# Side-chain changes in a minibinder against TYW1

The target is 4-demethylwyosine synthase TYW1 from Desulfurococcales, or possibly one domain of it.

Target sequence: MSLTGEPLLYPRLGELIREYHKRDITTFLVTHGVRPDILASLEEEPTQLYLSLEAWSKEKYLEFNRPIVPRAWELVMETIELFPSFKSPTVYRITIIRGFNDHEEAIKGFKKLIEKGNPTYVEVKAYMYMGYSKSRLKPENMPSHEEIREIAKKIADETGYMYLSESIPSRVILLSSIDKPIRHGKGCPDGVKHPEKYVPVMTHEYEEARED

Starting binder sequence: GGGFLTPFDLLDNPEKTADGKVEVDLDDFLKDEDVFKKVLKELMDIADDLKKDNKDKKVFVALVIEPDDDDDDDEIKLLLGVMQSAKDFFDDDN

Backbone model:
């Protein structure tokens, strides 16, 4: 086995995260899912862990994401299987691209991925065109916020996740597996799927008199 | 209410929204001790400066692992940003 295939040799990402946390800096680890070995080896979890998703099946993943890494979809599935093991909140960041993943077949596929990984949150967000000529995507692939609301509602209906919040400028709907967001700096609210995994990022003792 | 921290704009448009950025080959970062130490020092220096300049705000970092579009290597991007307290996003108890 080559050195690159030995995940126990990669403590460095956890060390970096720990150094940021010592400085009271919040960390968001964002993966496209092809390195479950790095995630499995983390000794210090990020404040929140994100999986970026566009496709809902192997066929569509190969068509859209055009991965170079061998067995990339299977690696994404391994990453999804690891998500429930994290103490920190986990997030699927699903980017909706008009004409690709904005229909019922995709929504049902996302349902299956959500059931498998049990993320704390699902961000349903619009693809945002940035105008650079190297992109295969065009401005017409950018959904309106109303389209995002409709898709997010369908995902919520399919999964039992609840609407929690939205940002119109960012064209995103936040869906949650719990009734209220995990507030960093407060105790774990009722209904969190993995209360033993809850780790406050910012503890603010100045407001401890308030009951939630 | 309650707060939820989100790096929406940082992830979508880092060229316009990041207050610091370091990009490095993922394998170099993971395997080469000299590369790791150099990157760590650079990142901590940026973070320390941001905290000094933004004492009333939250400093955060997004660590993005993604494939390089043009070759076989992966990259890790480290995007530092400053945002309002998480309380401001979801606090509707008032």
């Amino acid at each position: 086995m080559s050195l690159t295939g030995e995940p126990l040799l990669y403590p460095r990402l956890g060390e970096l995260i720990r150094e940021y946390h010592k400085r009271d800096i919040t960390t968001f680890l964002v993966t496209h899912g092809v390195r479950p070995d790095i995630l499995a080896s983390l000794e210090e979890e990020p404040t929140q862990l994100y999986l970026s998703l566009e496709a809902w099946s192997k066929e569509k993943y190969l068509e859209f994401n055009r991965p170079i890494v061998p067995r990339a979809w299977e690696l994404v599935m391994e990453t999804i299987e690891l998500f429930p093991s994290f103490k920190s909140p986990t997030v699927y960041r699903i980017t909706i691209i008009r004409g690709f993943n904005d229909h019922e077949e995709a929504i049902k596929g996302f349902k299956k991925l959500i059931e498998k990984g049990n993320p704390t949150y699902v961000e349903v967000k619009a693809y945002m065109y940035m105008g650079y000529s190297k992109s295969r995507l065009k401005p017409e692939n950018m959904p309106s916020h109303e389209e995002i609301r409709e898709i997010a509602k369908k995902i919520a209906d399919e999964t039992g996740y609840m609407y929690l919040s939205e940002s119109i400028p960012s064209r995103v709907i936040l869906l949650s597996s719990i009734d209220k967001p995990i507030r960093h700096g407060k105790g774990c609210p009722d209904g969190v799927k993995h209360p033993e995994k809850y780790v406050p990022v910012m503890t603010h003792e100045y407001e401890e008199a308030r009951e939630d | 209410g309650g707060g939820f921290l989100t790096p929406f704009d940082l992830l979508d448009n880092p060229e316009k929204t990041a207050d610091g950025k370091v990009e490095v080959d993922l394998d170099d970062f993971l395997k080469d001790e000299d590369v790791f130490k150099k990157v760590l020092k650079e990142l901590m220096d940026i973070a320390d400066d941001l905290k000094k300049d933004n004492k009333d705000k939250k400093v955060f970092v997004a660590l993005v692992i993604e494939p390089d579009d043009d070759d076989d290597d992966d990259e890790i991007k480290l995007l530092l940003g400053v945002m309002q307290s998480a309380k401001d996003f979801f606090d509707d108890d008032n």

All structures and outcomes here are computed, with each verdict resting on a prediction of the interface rather than an experiment.

1. K58H changes a binder loop lysine that forms a salt bridge with target D24 and a hydrogen bond to its backbone. Predicted affinity is about the same, and the starting design is retained. The histidine instead touches and hydrogen-bonds to target T26, while a shift in pose lets binder T6 bond to target E123. These new bonds may offset the lost ones.

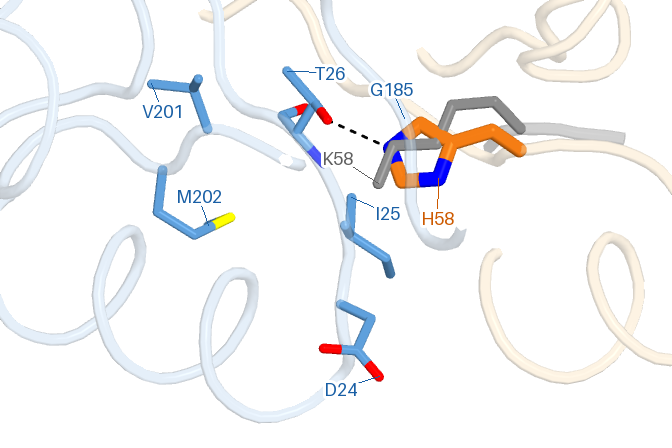
K58H near target D24, I25 and T26, with the old side chain gray, the new one orange and target residues blue. Only one of the repeated predictions is pictured each time, with dashes for its possible hydrogen bonds; a bond that most other predictions lack is treated as absent in the text.

2. In E33K+F36S+K51L, the original glutamate grazes target R12, the phenylalanine rests against it, and the lysine touches target I25 and hydrogen-bonds to the R23 backbone. Predicted binding is far weaker. Binder S36 bonds to target Y10 and R12, but L51 loses the lysine's hydrogen bond. Binder F29 also leaves target L13 and L16, and a backbone bond to target V30 opens. The polar gains probably cannot repay these losses.

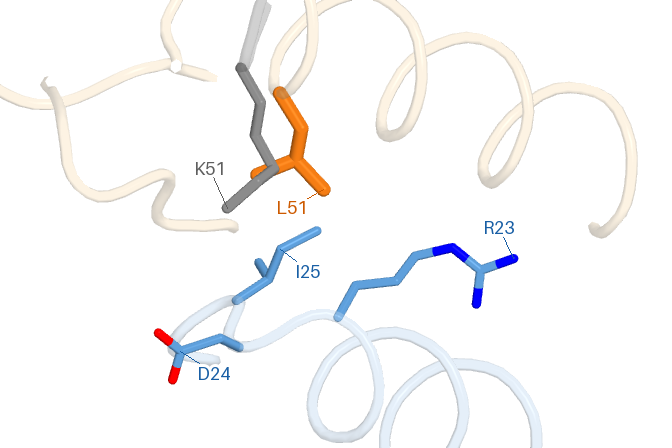
K51L beside target R23, D24 and I25.

3. F8N+D48W+F60Y alters a ring lying against target E123, S170 and V172, an aspartate paired with target R23, and a ring covering target T26 and F28. The predicted effect is neutral. The asparagine hydrogen-bonds to target R93 and touches K125, the tyrosine preserves the old packing, and the tryptophan finds no lasting partner. The R23 salt bridge appears either dispensable or compensated.

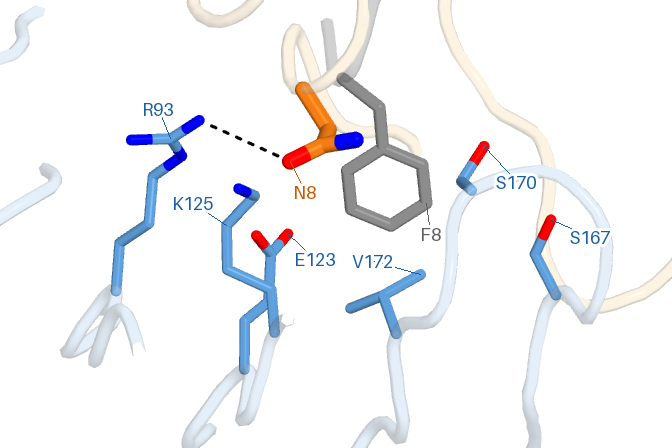
F8N among target R93, E123, K125, S170 and V172.

4. A62T enlarges a residue in the binder's second strand that only brushes target F28. The mutant is level with the best design so far. Threonine makes marginal contact with target F28 and V30. As the pose adjusts, binder F4 gains packing while binder F8 and L11 lose some, suggesting an even trade.

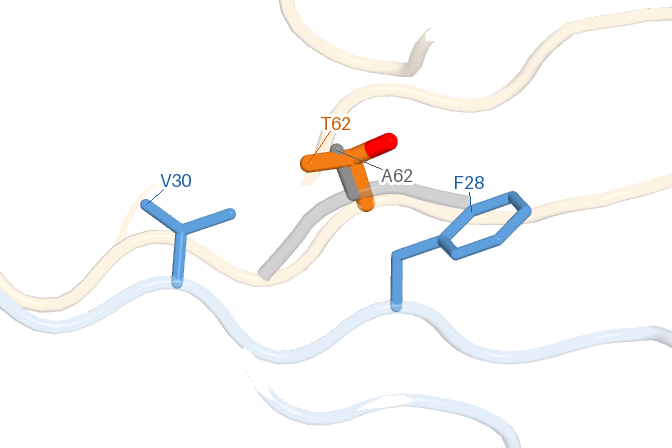
A62T opposite target F28 and V30.

5. G3F+T6F+V59K replaces two loop residues without stable contacts and a strand valine that touches target I25 and pairs with the T26 backbone. The modelled interface deteriorates. The new rings reach target patches around H184 and L174, respectively, but the lysine gives up I25, and binder D48 and K51 lose their bonds to target R23. Extra contact at the periphery may come at the expense of the established interface.

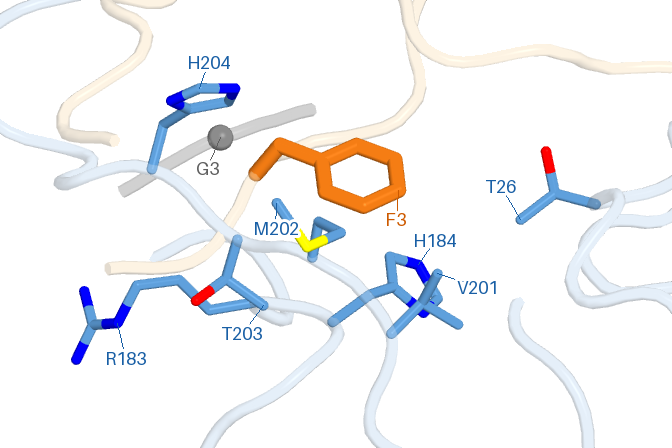
G3F near target H184, T203 and H204.

6. D27S+K51A+V61I changes an aspartate at the fringe of target R35, the lysine that holds target R23 and I25, and a strand valine against target Y20 and T27. Predicted affinity is much lower. Isoleucine keeps the valine's contacts and adds target I25, but the serine and alanine have no steady partners, and binder F29 leaves target L13. Losing K51, as in mutant 2, is a plausible cause, though neither mutant isolates it.

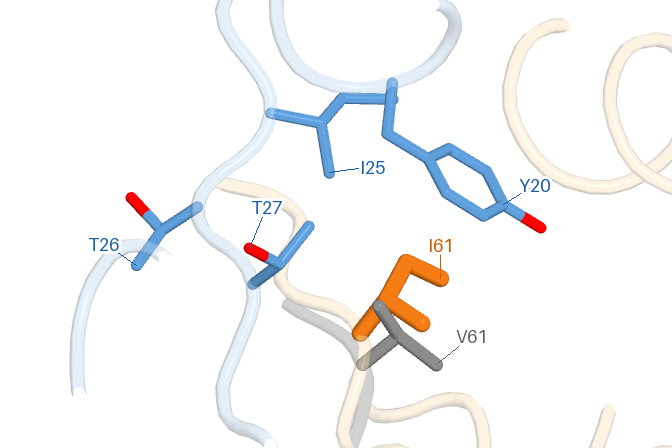
V61I with target Y20, I25, T26 and T27.

7. L63I substitutes an isomer for a strand leucine that touches target L29 and pairs with the backbone of target F28 and V30. Predicted binding is stronger, and this becomes the best design so far. Isoleucine retains those contacts and also reaches target L13. Branching closer to the backbone suits a strand and probably directs the side chain more snugly into the hydrophobic space between the target's helix and sheet.

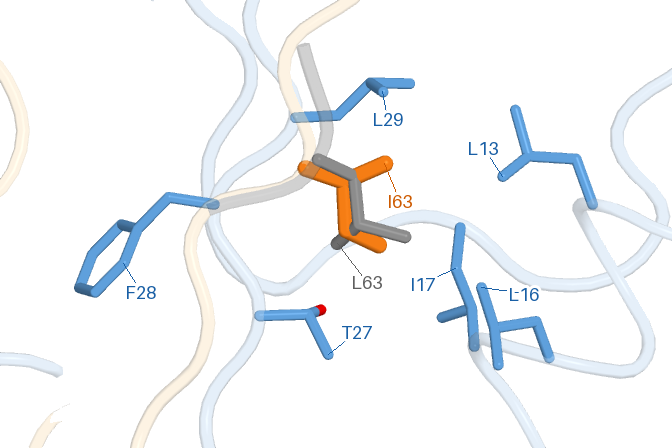
L63I among target L13, L16, I17 and L29.

8. D74L, made with I63 now in place, removes a loop charge that lies just within reach of target V34 and R35. Predicted affinity hardly moves, and the change is not kept. Leucine settles against both residues as the pose shifts. This loop contact may be too exposed to contribute much.

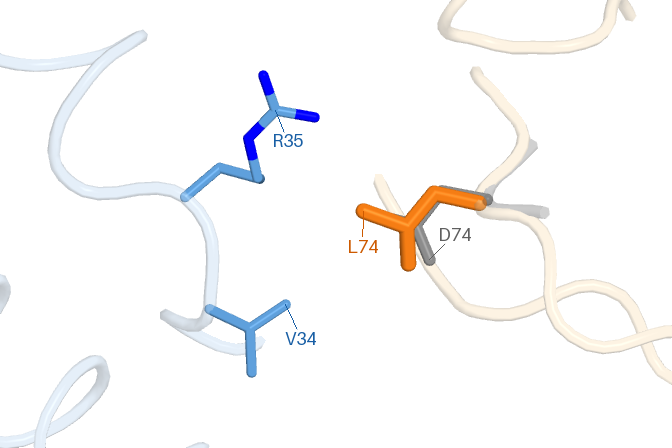
D74L beside target V34 and R35.

9. L11F+E33D+I63L changes a helix leucine against target V30 and R93, the glutamate near target R12, and the isoleucine against target L13 and L29. The mutant is inferior by the score. Phenylalanine adds target Y50, and aspartate forms a salt bridge with R12. The restored leucine touches target L16, T27 and L29 but misses L13, and binder D48 loses its salt bridge. Given mutant 7, the reversal at position 63 likely explains at least part of the decline.

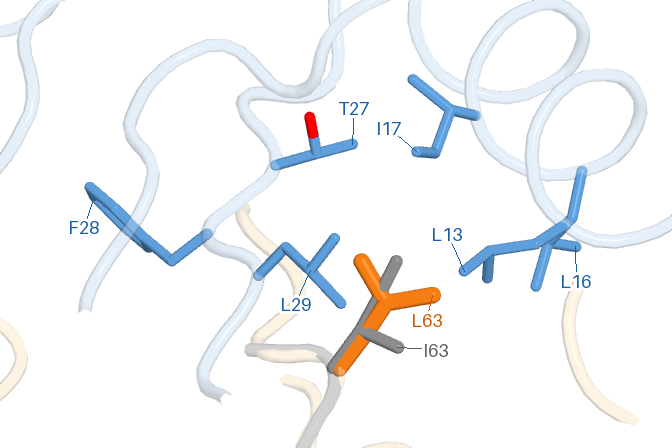
I63L with target L13, L16, T27 and L29.

10. I63V trims one carbon from the isoleucine that contacts target L13 and L29. The predicted effect is negative. Valine maintains the backbone pairing and the L29 contact but falls short of L13. Together, the three residues tried here suggest that the site needs both early branching and length: valine has the first, leucine the second, and isoleucine both.

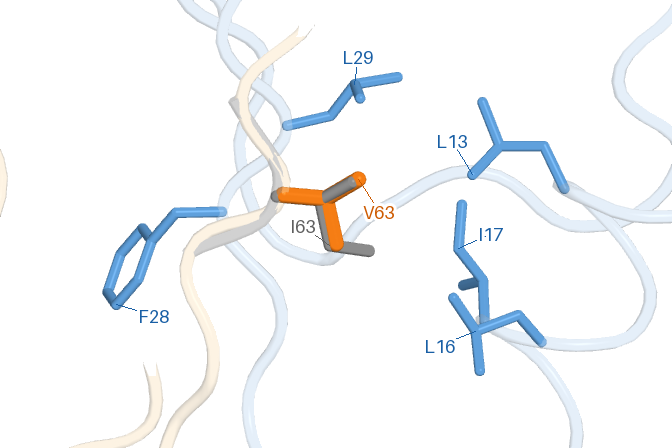
I63V near target L13, L16 and L29.

11. K31D+F36D+V59S replaces a lysine with no regular partner, the ring against target R12, and the valine against target I25. Predicted binding is much weaker. Binder D36 forms a salt bridge with R12, D31 skims target G5, and S59 keeps the valine's partners. However, binder F29 separates from target L13 and L16, and binder L30 from target I38. As in mutant 2, a small polar residue at 36 accompanies disrupted hydrophobic packing nearby, a likely source of the loss.

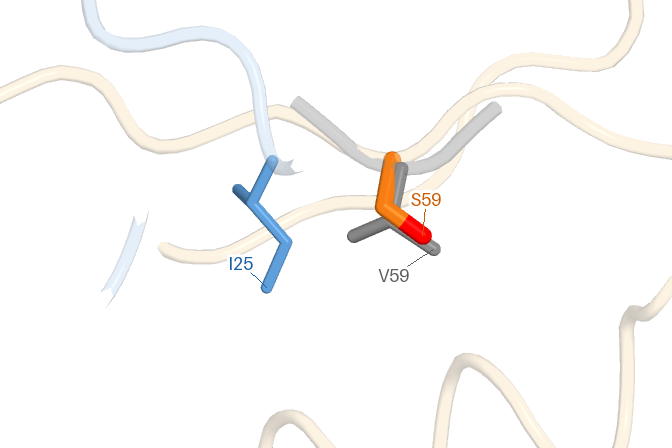
V59S next to target I25.

12. A62L puts a bulky side chain in place of the alanine that lightly touches target F28. Predicted affinity is lower. Leucine covers target F28 and V30, and binder M83 gains contacts, but binder L11 loses its hold on V30. Since the smaller threonine is tolerated, leucine probably competes for space that the binder's first helix already uses.

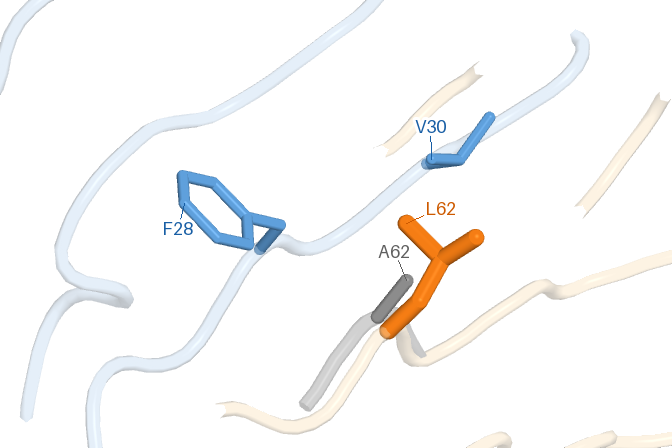
A62L facing target F28 and V30.

13. D25N+D27E+D91L changes three aspartates, of which only D27 makes even faint contact, with target R35. Predicted binding is essentially unchanged, so none is carried forward. The longer glutamate forms a salt bridge with R35, the leucine grazes target R183, and the asparagine remains unengaged. A surface salt bridge may gain little because both charges are already well solvated.

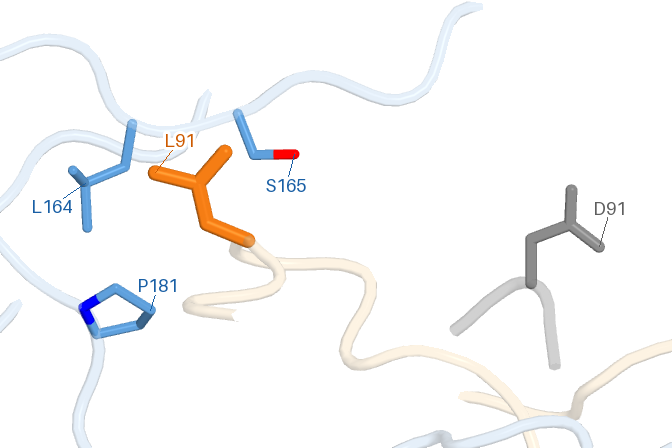
D91L near target L164, S165 and P181, with the old binder laid onto the new pose.

14. F8Y+E33D+V61T alters the ring now against target Y50 and E123, the glutamate close to target R12, and the valine against target Y20 and T27. The modelled interface improves, and all three changes join L63I in the best design so far. Tyrosine contacts target E123 and V172, and aspartate forms a salt bridge with R12. Threonine, similar in shape to valine, preserves the strand contacts and adds target I25. Each may suit its partly polar surroundings, but the credit cannot be divided, and E33D also occurs in the inferior mutant 9.

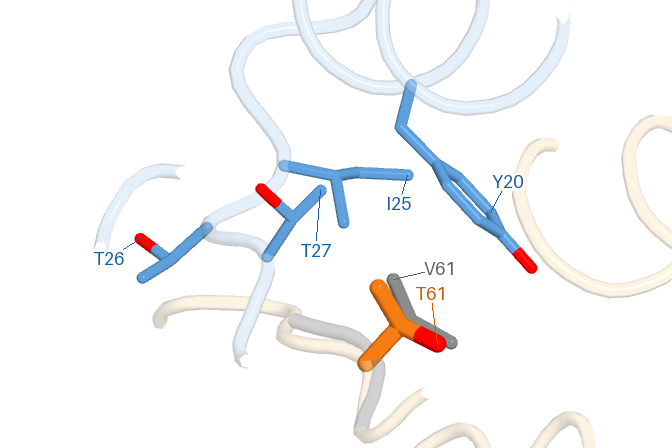
V61T among target Y20, I25, T26 and T27.

15. F60P replaces the ring that lies across target T26 and F28, within the binder's paired strand. The predicted effect is strongly negative. The binder adopts a different pose, with the proline against target G185. Proline lacks a backbone amide hydrogen and fits poorly inside a regular strand, so it probably distorts the pairing segment as well as removing the aromatic packing.

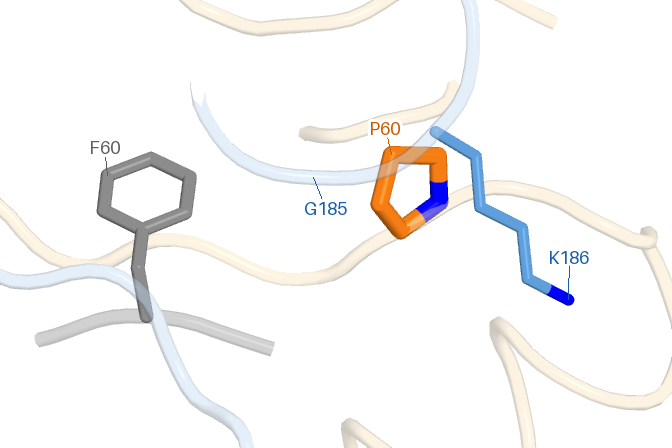
F60P near target G185 and K186, with the old binder superimposed on the new pose.

16. F36M+K58R+A86L changes the ring against target R12 and E15, the lysine that bonds to target D24 and touches H184, and an alanine without a steady contact. Predicted binding is weaker. Arginine keeps the D24 salt bridge and bonds to target T26, and leucine reaches target T203. Methionine only brushes E15, however, and binder I63 loses target L13. Looser packing along this target helix may outweigh the additions.

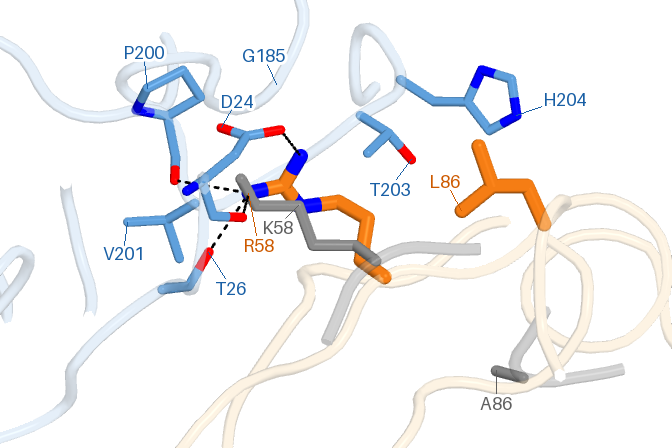
K58R+A86L with target D24, T26, G185 and T203.

17. Y8N+A47I+V59F replaces the tyrosine against target E123 and V172, an alanine just reaching target I25, and the valine resting on I25. The mutant roughly ties with the best design so far and is not kept. Asparagine hydrogen-bonds to target R93 and E123, isoleucine meets target Y20 and I25, and phenylalanine retains the valine's contacts. Binder L43, M44 and D48 each lose an interaction with the target helix, which may cancel the gains.

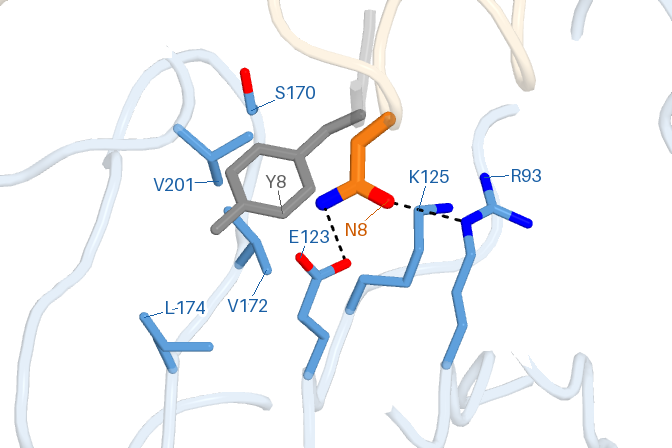
Y8N among target R93, E123, K125 and V172.

18. L11E+D27S+M44V changes the leucine against target V30 and R93, the aspartate near target R35, and a methionine spanning target E19, Y20 and R23. The modelled interface deteriorates sharply. Glutamate merely grazes target M130, serine has no stable partner, and valine reaches only R23. Binder Y8 also loses its packing. Charging one hydrophobic contact while shortening another probably loosens two parts of the interface, though their shares are unknown.

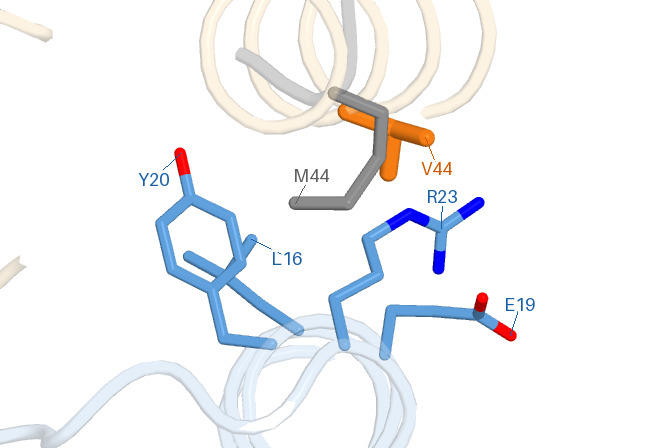
M44V beside target L16, E19, Y20 and R23.

The best design overall is mutant 14, which carries F8Y+E33D+V61T+L63I. Its predicted affinity is higher than that of the starting design, and its interface is modelled with confidence.

Final binder sequence: GGGFLTPYDLLDNPEKTADGKVEVDLDDFLKDDDVFKKVLKELMDIADDLKKDNKDKKVFTAIVIEPDDDDDDDEIKLLLGVMQSAKDFFDDDN

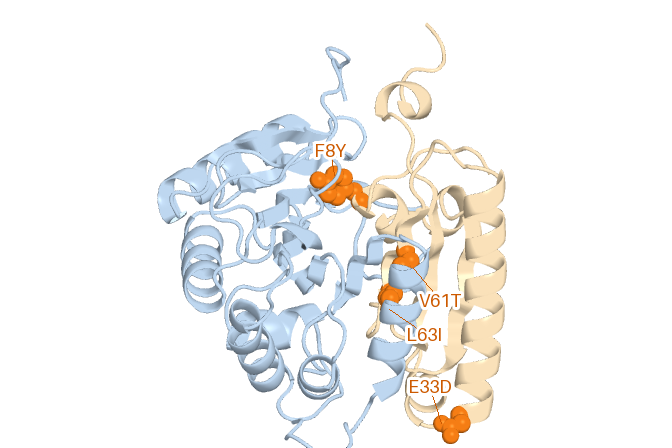
The whole final complex, with the target pale blue, the binder pale orange and the side chains that differ from the start as orange spheres.

The predictions favor a binder that extends the target's sheet, with binder positions 59, 61, 63 and 65 pairing with the backbone of target T26, F28 and V30. The clearest preference is for isoleucine at 63, reaching target L13. Along the same strand, they favor a hydrophobic residue at 59, an aromatic ring at 60, a small residue at 62 and a compact branched one, threonine or valine, at 61.

Around the strand, the favored binder covers the target helix from R12 to R23 with hydrophobic side chains at 29, 36, 40, 43 and 44, flanked by D33 and K51. Binder L11 covers target V30, while binder D12 pairs with target R93 and K125. Support for keeping binder L11, F36, M44 and K51 comes only from combined changes. Binder position 8 appears to accept either a ring or a hydrogen-bonding amide.

The predictions disfavor proline in the paired strand, bulk at 62, and combinations that strip the ring from 36 or pull binder F29 away from target L13. New salt bridges and hydrophobic contacts at the rim bring little predicted benefit alone and do not appear to make up for lost central packing.